# Tuning a minibinder against a Marinobacter SOS cell division inhibitor

The starting design is a 74-residue minibinder that lays its first helix along a helical face of its target, an SOS cell division inhibitor from Marinobacter. All structures and changes in binding here come from computation, not from the bench.

Target: MANPENLLSDLDQLQDELALALDNQDWERLGQLNARVRPTVEPLMAELEQGRLDATLVRERLEALNRFVAEADAAAVKARDEAKASLKGVSQNRNAAKTYQNVSSNRQR

Starting binder: MSNKKSKKKKKFNPGRIIVLLYLNVQFLIERYEAGGNEDAKEELEKKYKKAKEAYEKSDEDFTPEEIKEFLKNQ

Computed backbone of the complex, before any changes:
Amino acid sequence: MANPENLLSDLDQLQDELALALDNQDWERLGQLNARVRPTVEPLMAELEQGRLDATLVRERLEALNRFVAEADAAAVKARDEAKASLKGVSQNRNAAKTYQNVSSNRQR
Amino acid sequence: MSNKKSKKKKKFNPGRIIVLLYLNVQFLIERYEAGGNEDAKEELEKKYKKAKEAYEKSDEDFTPEEIKEFLKNQ
């Protein structure tokens, strides 16, 4: 039977690996690590249900995973937005600084 | 007959990975909230299996927000 402290440590290590994969933009690795998330968390939930683990310890780690998901989503959205801006930027680099500030037609009236 | 090895790797694009991660984490959060309620845990398994299967049949990349709306309607 695994020690709850070892199970918590396994999840903390997985979280560190997820963070590193995101920092490296290693999407394939992130997908591989995602397959380990449920098998790593479920034993902790079993210990919690048996009264051998403080629920706060599990909740905090689930909240950390939830925050990680939001960070990863923002990174993916930002990468897509930068790719779109880069495509527009190729067209606009020749013109970018000039004309739109002359849209001062918003100057009242 | 065609050589398709490279095309199978499309599953690792950022959008699809993020949706799969979101579904996995949301399932675990809701399972935590269900506590020891076995009927609630069984319903959650069915709900998230259905959502994952629907997503995998789709050729479109849905955002986590779009999947969240789908899950609300289950």

Along that helix, the binder's I17, I18, L21, V25, L28 and Y32 meet a largely hydrophobic strip of the target, while N24 hydrogen-bonds to the target's N34. The binder's R31, K41 and E45 form salt bridges with the target's E42, E49 and R38, respectively. Every mutation is in the binder, and each mutant is compared with its parent, the best design so far.

## F12P/I18V

In the presence of F12P/I18V, predicted binding appears enhanced. P12 inherits the contact with the target's E28, and the smaller V18 still sits against its A72 and D73. The binder's I17 shifts from the target's G31 toward W27. Such similar contacts don't explain the gain, but this mutant becomes the parent.

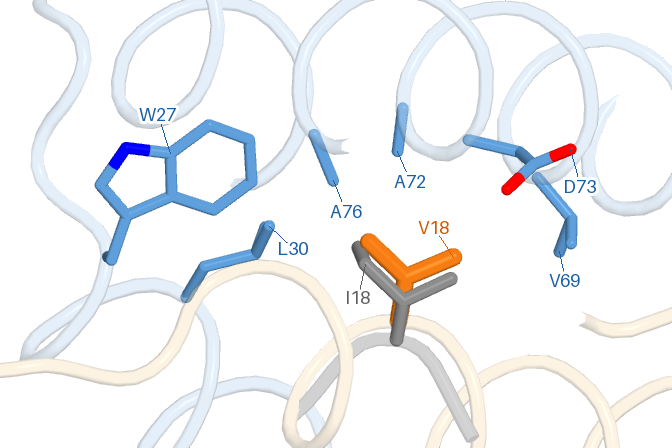
I18V near the target's A72 and D73, with the old side chain gray, the new one orange and target residues blue. Only one of the repeated predictions is pictured each time, with dashes for its possible hydrogen bonds; the text counts only contacts that most of the models share.

## L21A/F27T

The L21A/F27T mutant is predicted to bind more weakly than the parent. L21 nestles against the target's N34, F68 and V69, whereas alanine only grazes N34 and V69. Threonine likewise gives up most of F27's contact with the target's R38. Either loss of packing could be responsible.

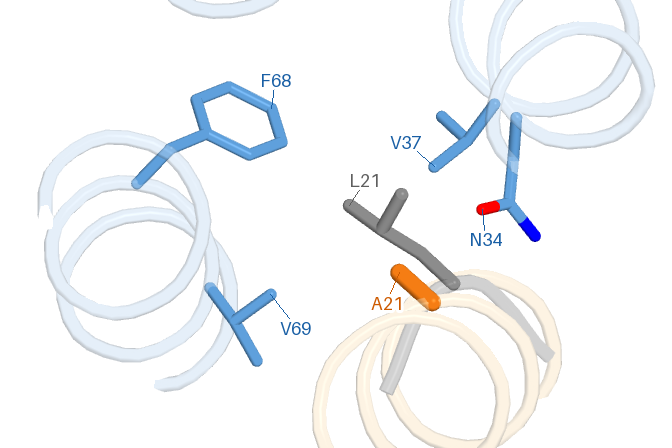
L21A beside the target's N34, V37, F68 and V69.

## K41R/D61Y

If we introduce K41R/D61Y, we see steady predicted binding, so the parent stays. Arginine fails to keep K41's salt bridge to the target's E49, suggesting that the bridge is dispensable. Neither side chain at position 61 makes lasting contact.

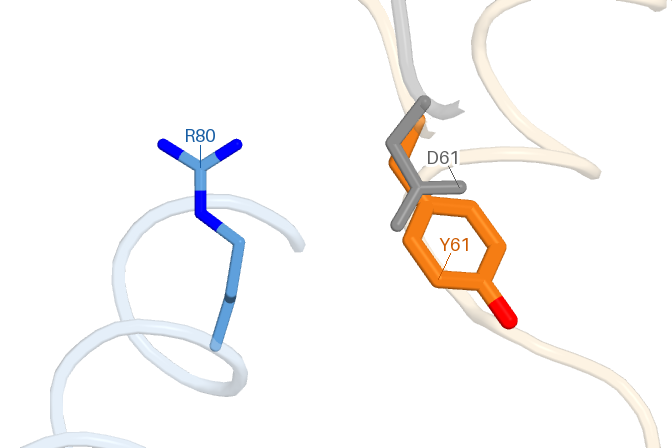
D61Y with the target's R80.

## L21K/G35K/F62Y

With L21K/G35K/F62Y in place, the binder is predicted to underperform the parent by a wide margin. K21 touches the target's N34 but abandons F68 and V69, and the binder's N24 loses its hydrogen bond to the N34 backbone. K35 only brushes the target, and Y62 stays clear. A charge in a greasy site is the likeliest culprit.

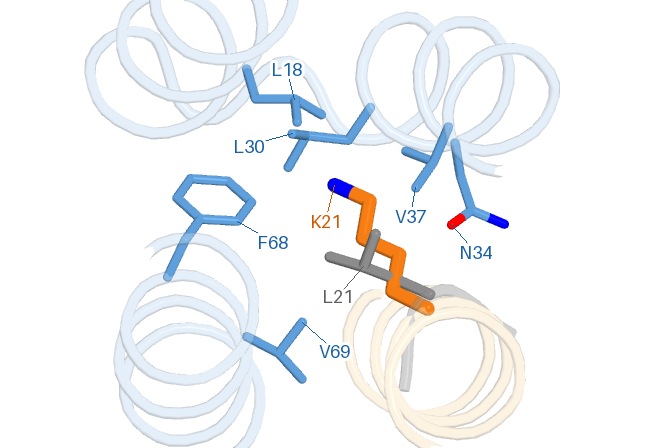
L21K among the target's L18, L30, N34, V37, F68 and V69.

## G15L/K41W

Modelled binding appears diminished in the presence of G15L/K41W. Leucine rests on the target's A76, V77 and R80, where glycine made little contact. Tryptophan leans on the target's E49 in place of the salt bridge. The contacts offer no clear reason for the decline, and the added bulk brings no net benefit.

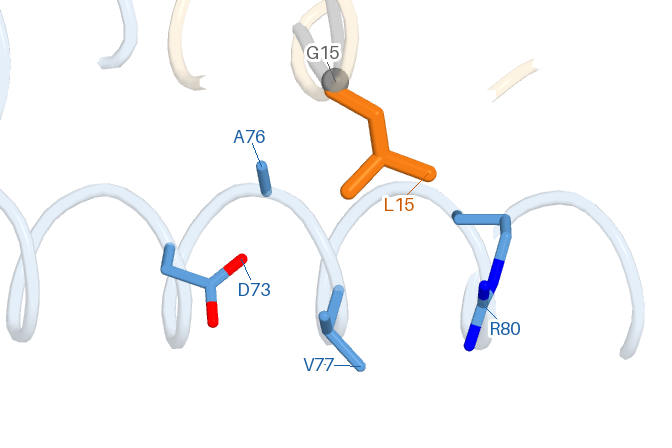
G15L facing the target's D73, A76, V77 and R80.

## P14A/R31W

For P14A/R31W, predicted binding is on par with the parent's. Alanine keeps proline's contacts with the target's W27 and A76. W31 lies against the target's E42 and M45, giving up a salt bridge but also escaping repulsion from R38. The binder's K41 switches to pair with E42, perhaps compensating. Neither mutation is kept.

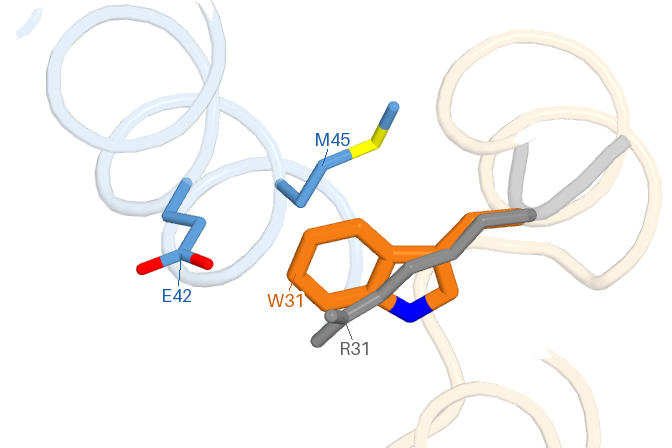
R31W next to the target's E42 and M45.

## P14A/L21M

Introducing P14A/L21M leaves predicted binding steady and the parent in place. A14 again preserves its contacts, and methionine reaches the same target residues as leucine: N34, F68 and V69. A flexible hydrophobic side chain of similar size seems an adequate substitute.

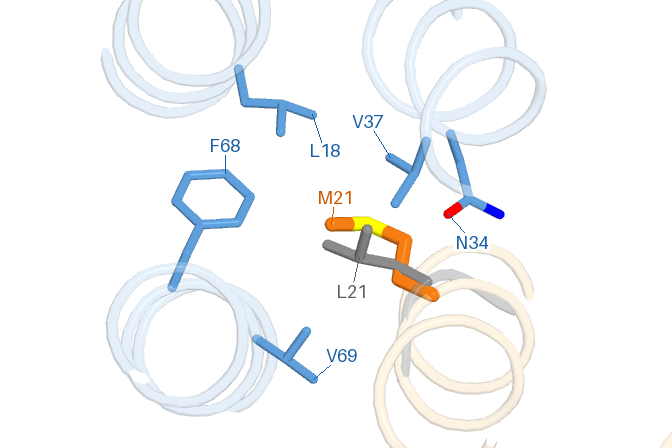
L21M with the target's L18, N34, V37, F68 and V69.

## L20I/Y32F

With L20I/Y32F in place, the binder is expected to match the parent, which we keep. Position 20 still only skims the target's N34. F32 loses the hydrogen bond to the target's A55 backbone but stays against L48, V58, R59 and L62. The ring probably matters more than the hydroxyl, although a new salt bridge between the binder's D61 and the target's R80 could mask a cost.

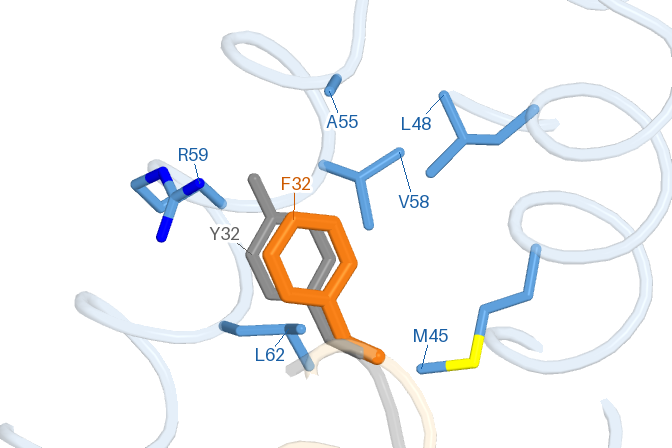
Y32F among the target's M45, L48, A55, V58, R59 and L62.

## K4M/P64I

In the presence of K4M/P64I, computed binding appears enhanced. Position 4 has no lasting target contact before or after, and I64, on the third helix, touches the target's D73 as proline did. The contacts leave the improvement unexplained. Both mutations pass into the new parent.

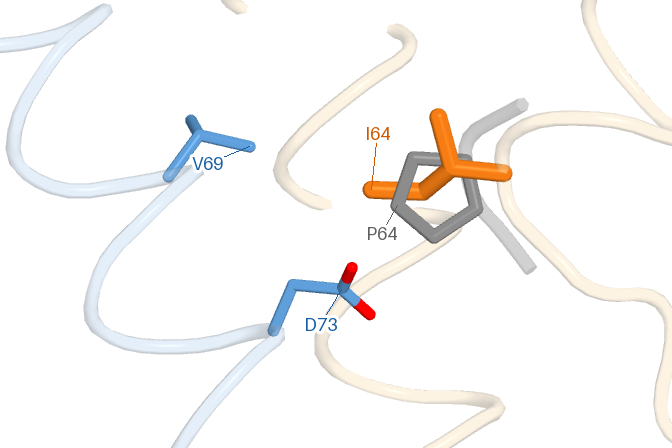
P64I near the target's V69 and D73.

## Y22F/K52I

The Y22F/K52I mutant's predicted binding is level with the parent's, and it is set aside. F22 covers the target's V69 as tyrosine did, so the hydroxyl seems unnecessary. Position 52 remains off the interface.

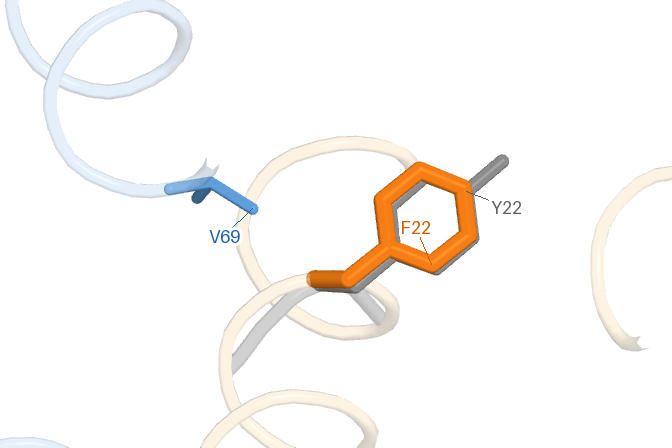
Y22F against the target's V69.

## L21Y/E45L/I64A

If we introduce L21Y/E45L/I64A, the prediction is looser binding. Y21 keeps leucine's contacts, reaches the target's L18 and hydrogen-bonds to its L65 backbone. A64 adds a backbone hydrogen bond to the target's D73, but L45 forfeits the salt bridge to its R38. That loss, an oversized ring or the smaller side chain at 64 might outweigh the new bonds.

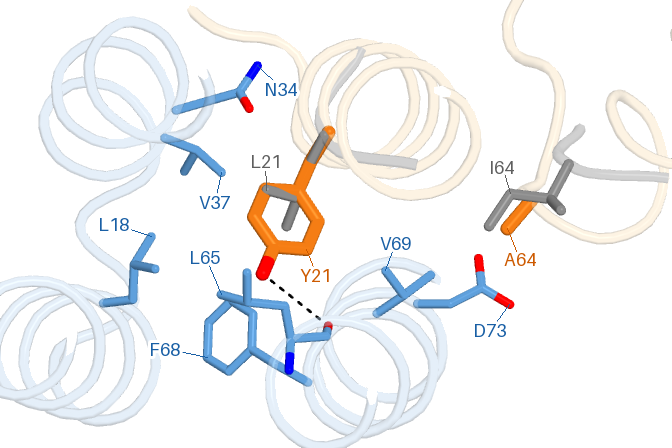
L21Y and I64A with the target's N34, L65, F68, V69 and D73.

## F27Y/Y55V/T63S

With F27Y/Y55V/T63S in place, the binder is predicted to outperform the parent. Y27 lies on the target's R38 as phenylalanine did, and aromatic rings generally pair well with arginine. Positions 55 and 63 make no lasting target contact, while the binder's V25 regains contact with the target's N66. No single mutation can take the credit, and all three carry forward.

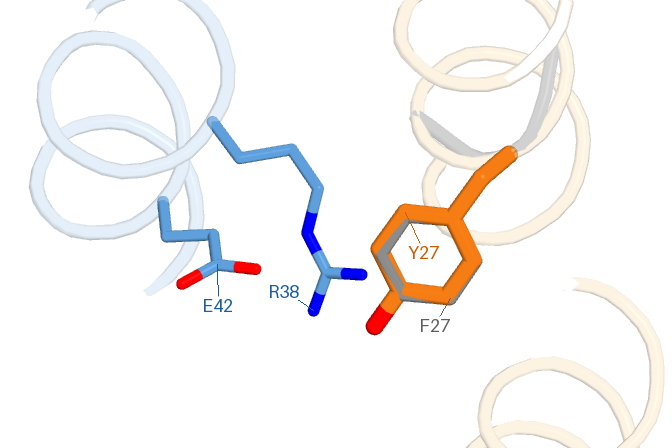
F27Y beside the target's R38 and E42.

## G15K/L20F

Predicted binding appears unaffected by G15K/L20F, so the parent stands. K15 gains contact with the target's R80 but brings like charges together, effects that may cancel. F20, like leucine, hardly reaches the target's N34.

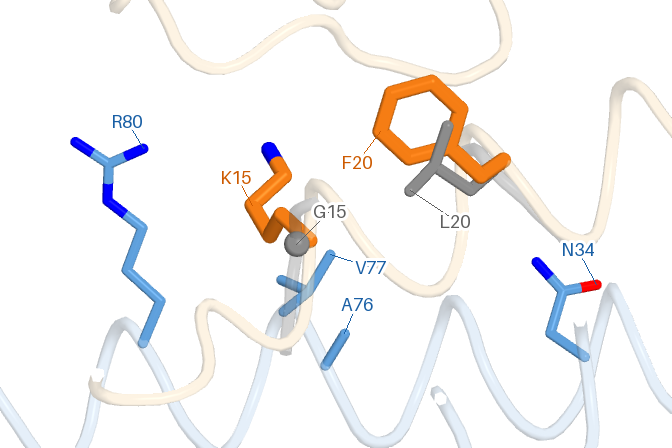
G15K and L20F with the target's N34, A76, V77 and R80.

## L28T/I29Y

For L28T/I29Y, modelled binding is weaker than the parent's. L28 spans the target's V37, R38, V41 and M45, but the shorter, more polar threonine holds only V41. Y29 trades isoleucine's contact with the target's N66 for L62. The shrunken hydrophobic footprint at 28 is a plausible cause.

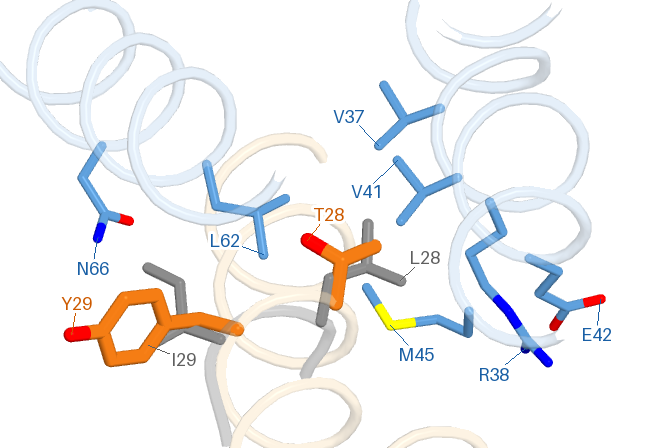
L28T and I29Y along the target's V37, R38, V41, M45, L62 and N66.

## N24V/K41L/E45Y

Introducing N24V/K41L/E45Y loosens predicted binding. Valine touches the target's V37 and R38 but cannot replace asparagine's hydrogen bonds to N34. L41 and Y45 drop the salt bridges to the target's E49 and R38, though Y45 still rests on R38. Losing these polar links together probably costs more than the new packing returns.

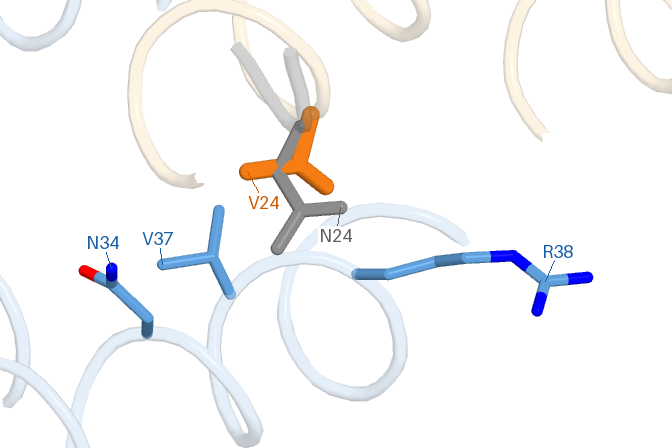
N24V next to the target's N34, V37 and R38.

## P14W/L28E

Carrying P14W/L28E, the binder is expected to underperform the parent. W14 keeps proline's contacts and adds the target's A79. E28 forms a salt bridge with the target's R38, but lets go of V37 and M45 and sits near the like-charged E42. As with threonine, a polar replacement seems a poor trade for L28.

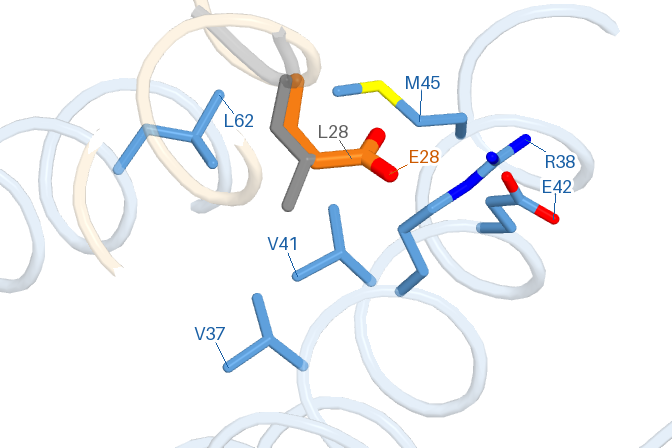
L28E among the target's V37, R38, V41, E42, M45 and L62.

## L21S/V25A/R31K

In the presence of L21S/V25A/R31K, predicted binding appears diminished. S21 hydrogen-bonds to the target's N34 but leaves F68 and V69, and A25 keeps L65 while losing N66 and V69. K31 preserves arginine's contacts with the target's E42 and M45, so the stripped hydrophobic packing is the likelier explanation.

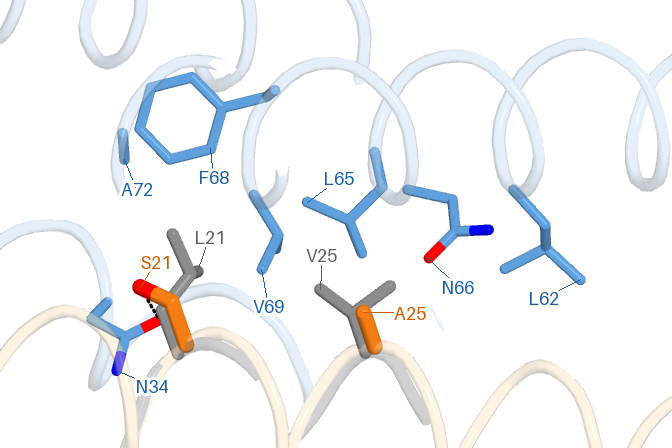
L21S and V25A facing the target's N34, L65, N66, F68 and V69.

## K5E/L20F

The K5E/L20F mutant is predicted to bind on par with the parent and is not kept. Position 5 stays off the interface, and F20 again only grazes the target's N34. The binder's R31 loses its salt bridge to the target's E42 with no evident penalty.

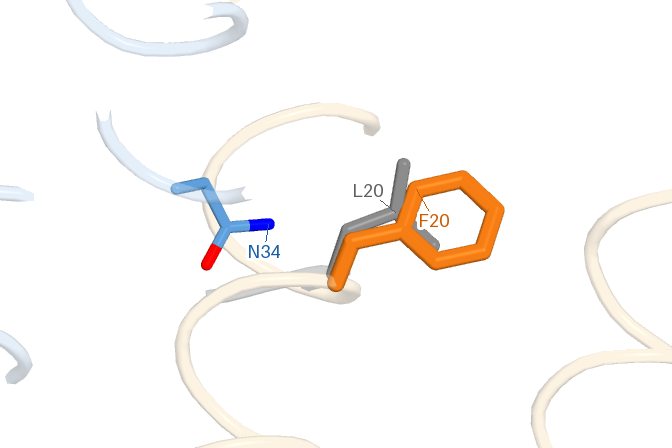
L20F near the target's N34.

## The final design

The best design overall carries K4M/F12P/I18V/F27Y/Y55V/T63S/P64I. It is predicted to bind far better than the start, with a confidently modelled interface.

Final binder: MSNMKSKKKKKPNPGRIVVLLYLNVQYLIERYEAGGNEDAKEELEKKYKKAKEAVEKSDEDFSIEEIKEFLKNQ

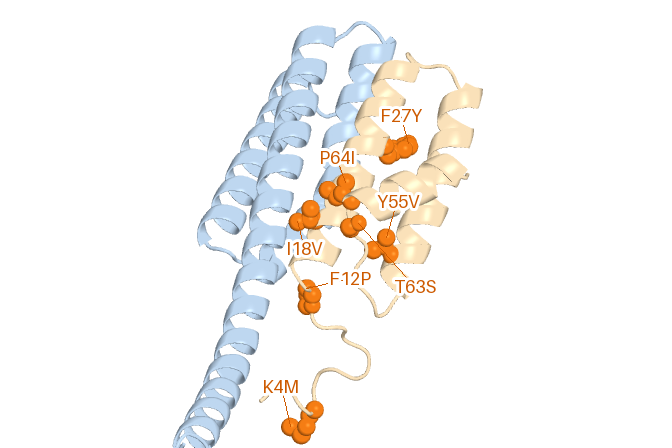
The final complex, with the target pale blue, the binder pale orange and side chains that differ from the start as orange spheres.

## What this target wants

The predictions favor a helix with medium-sized hydrophobic side chains along its middle. That means leucine or methionine at binder position 21 against the target's F68 and V69, valine at 25 against its L65 and V69, and leucine at 28 across its V37, V41 and M45. Aromatic rings suit position 27, on the target's R38, and position 32, beside its L48, V58 and L62.

Among polar contacts, the predictions support keeping the binder's N24 by the target's N34 and the binder's E45 by the target's R38, while the salt bridges from positions 31 and 41 look negotiable. The binder's P12, V18 and I64 arrived in improved mutants, but their individual contributions are unknown.

Avoid small, polar or charged replacements at 21 and 28. Every mutant carrying one has weaker predicted binding, even when it gains a hydrogen bond or salt bridge, though each also carries other mutations.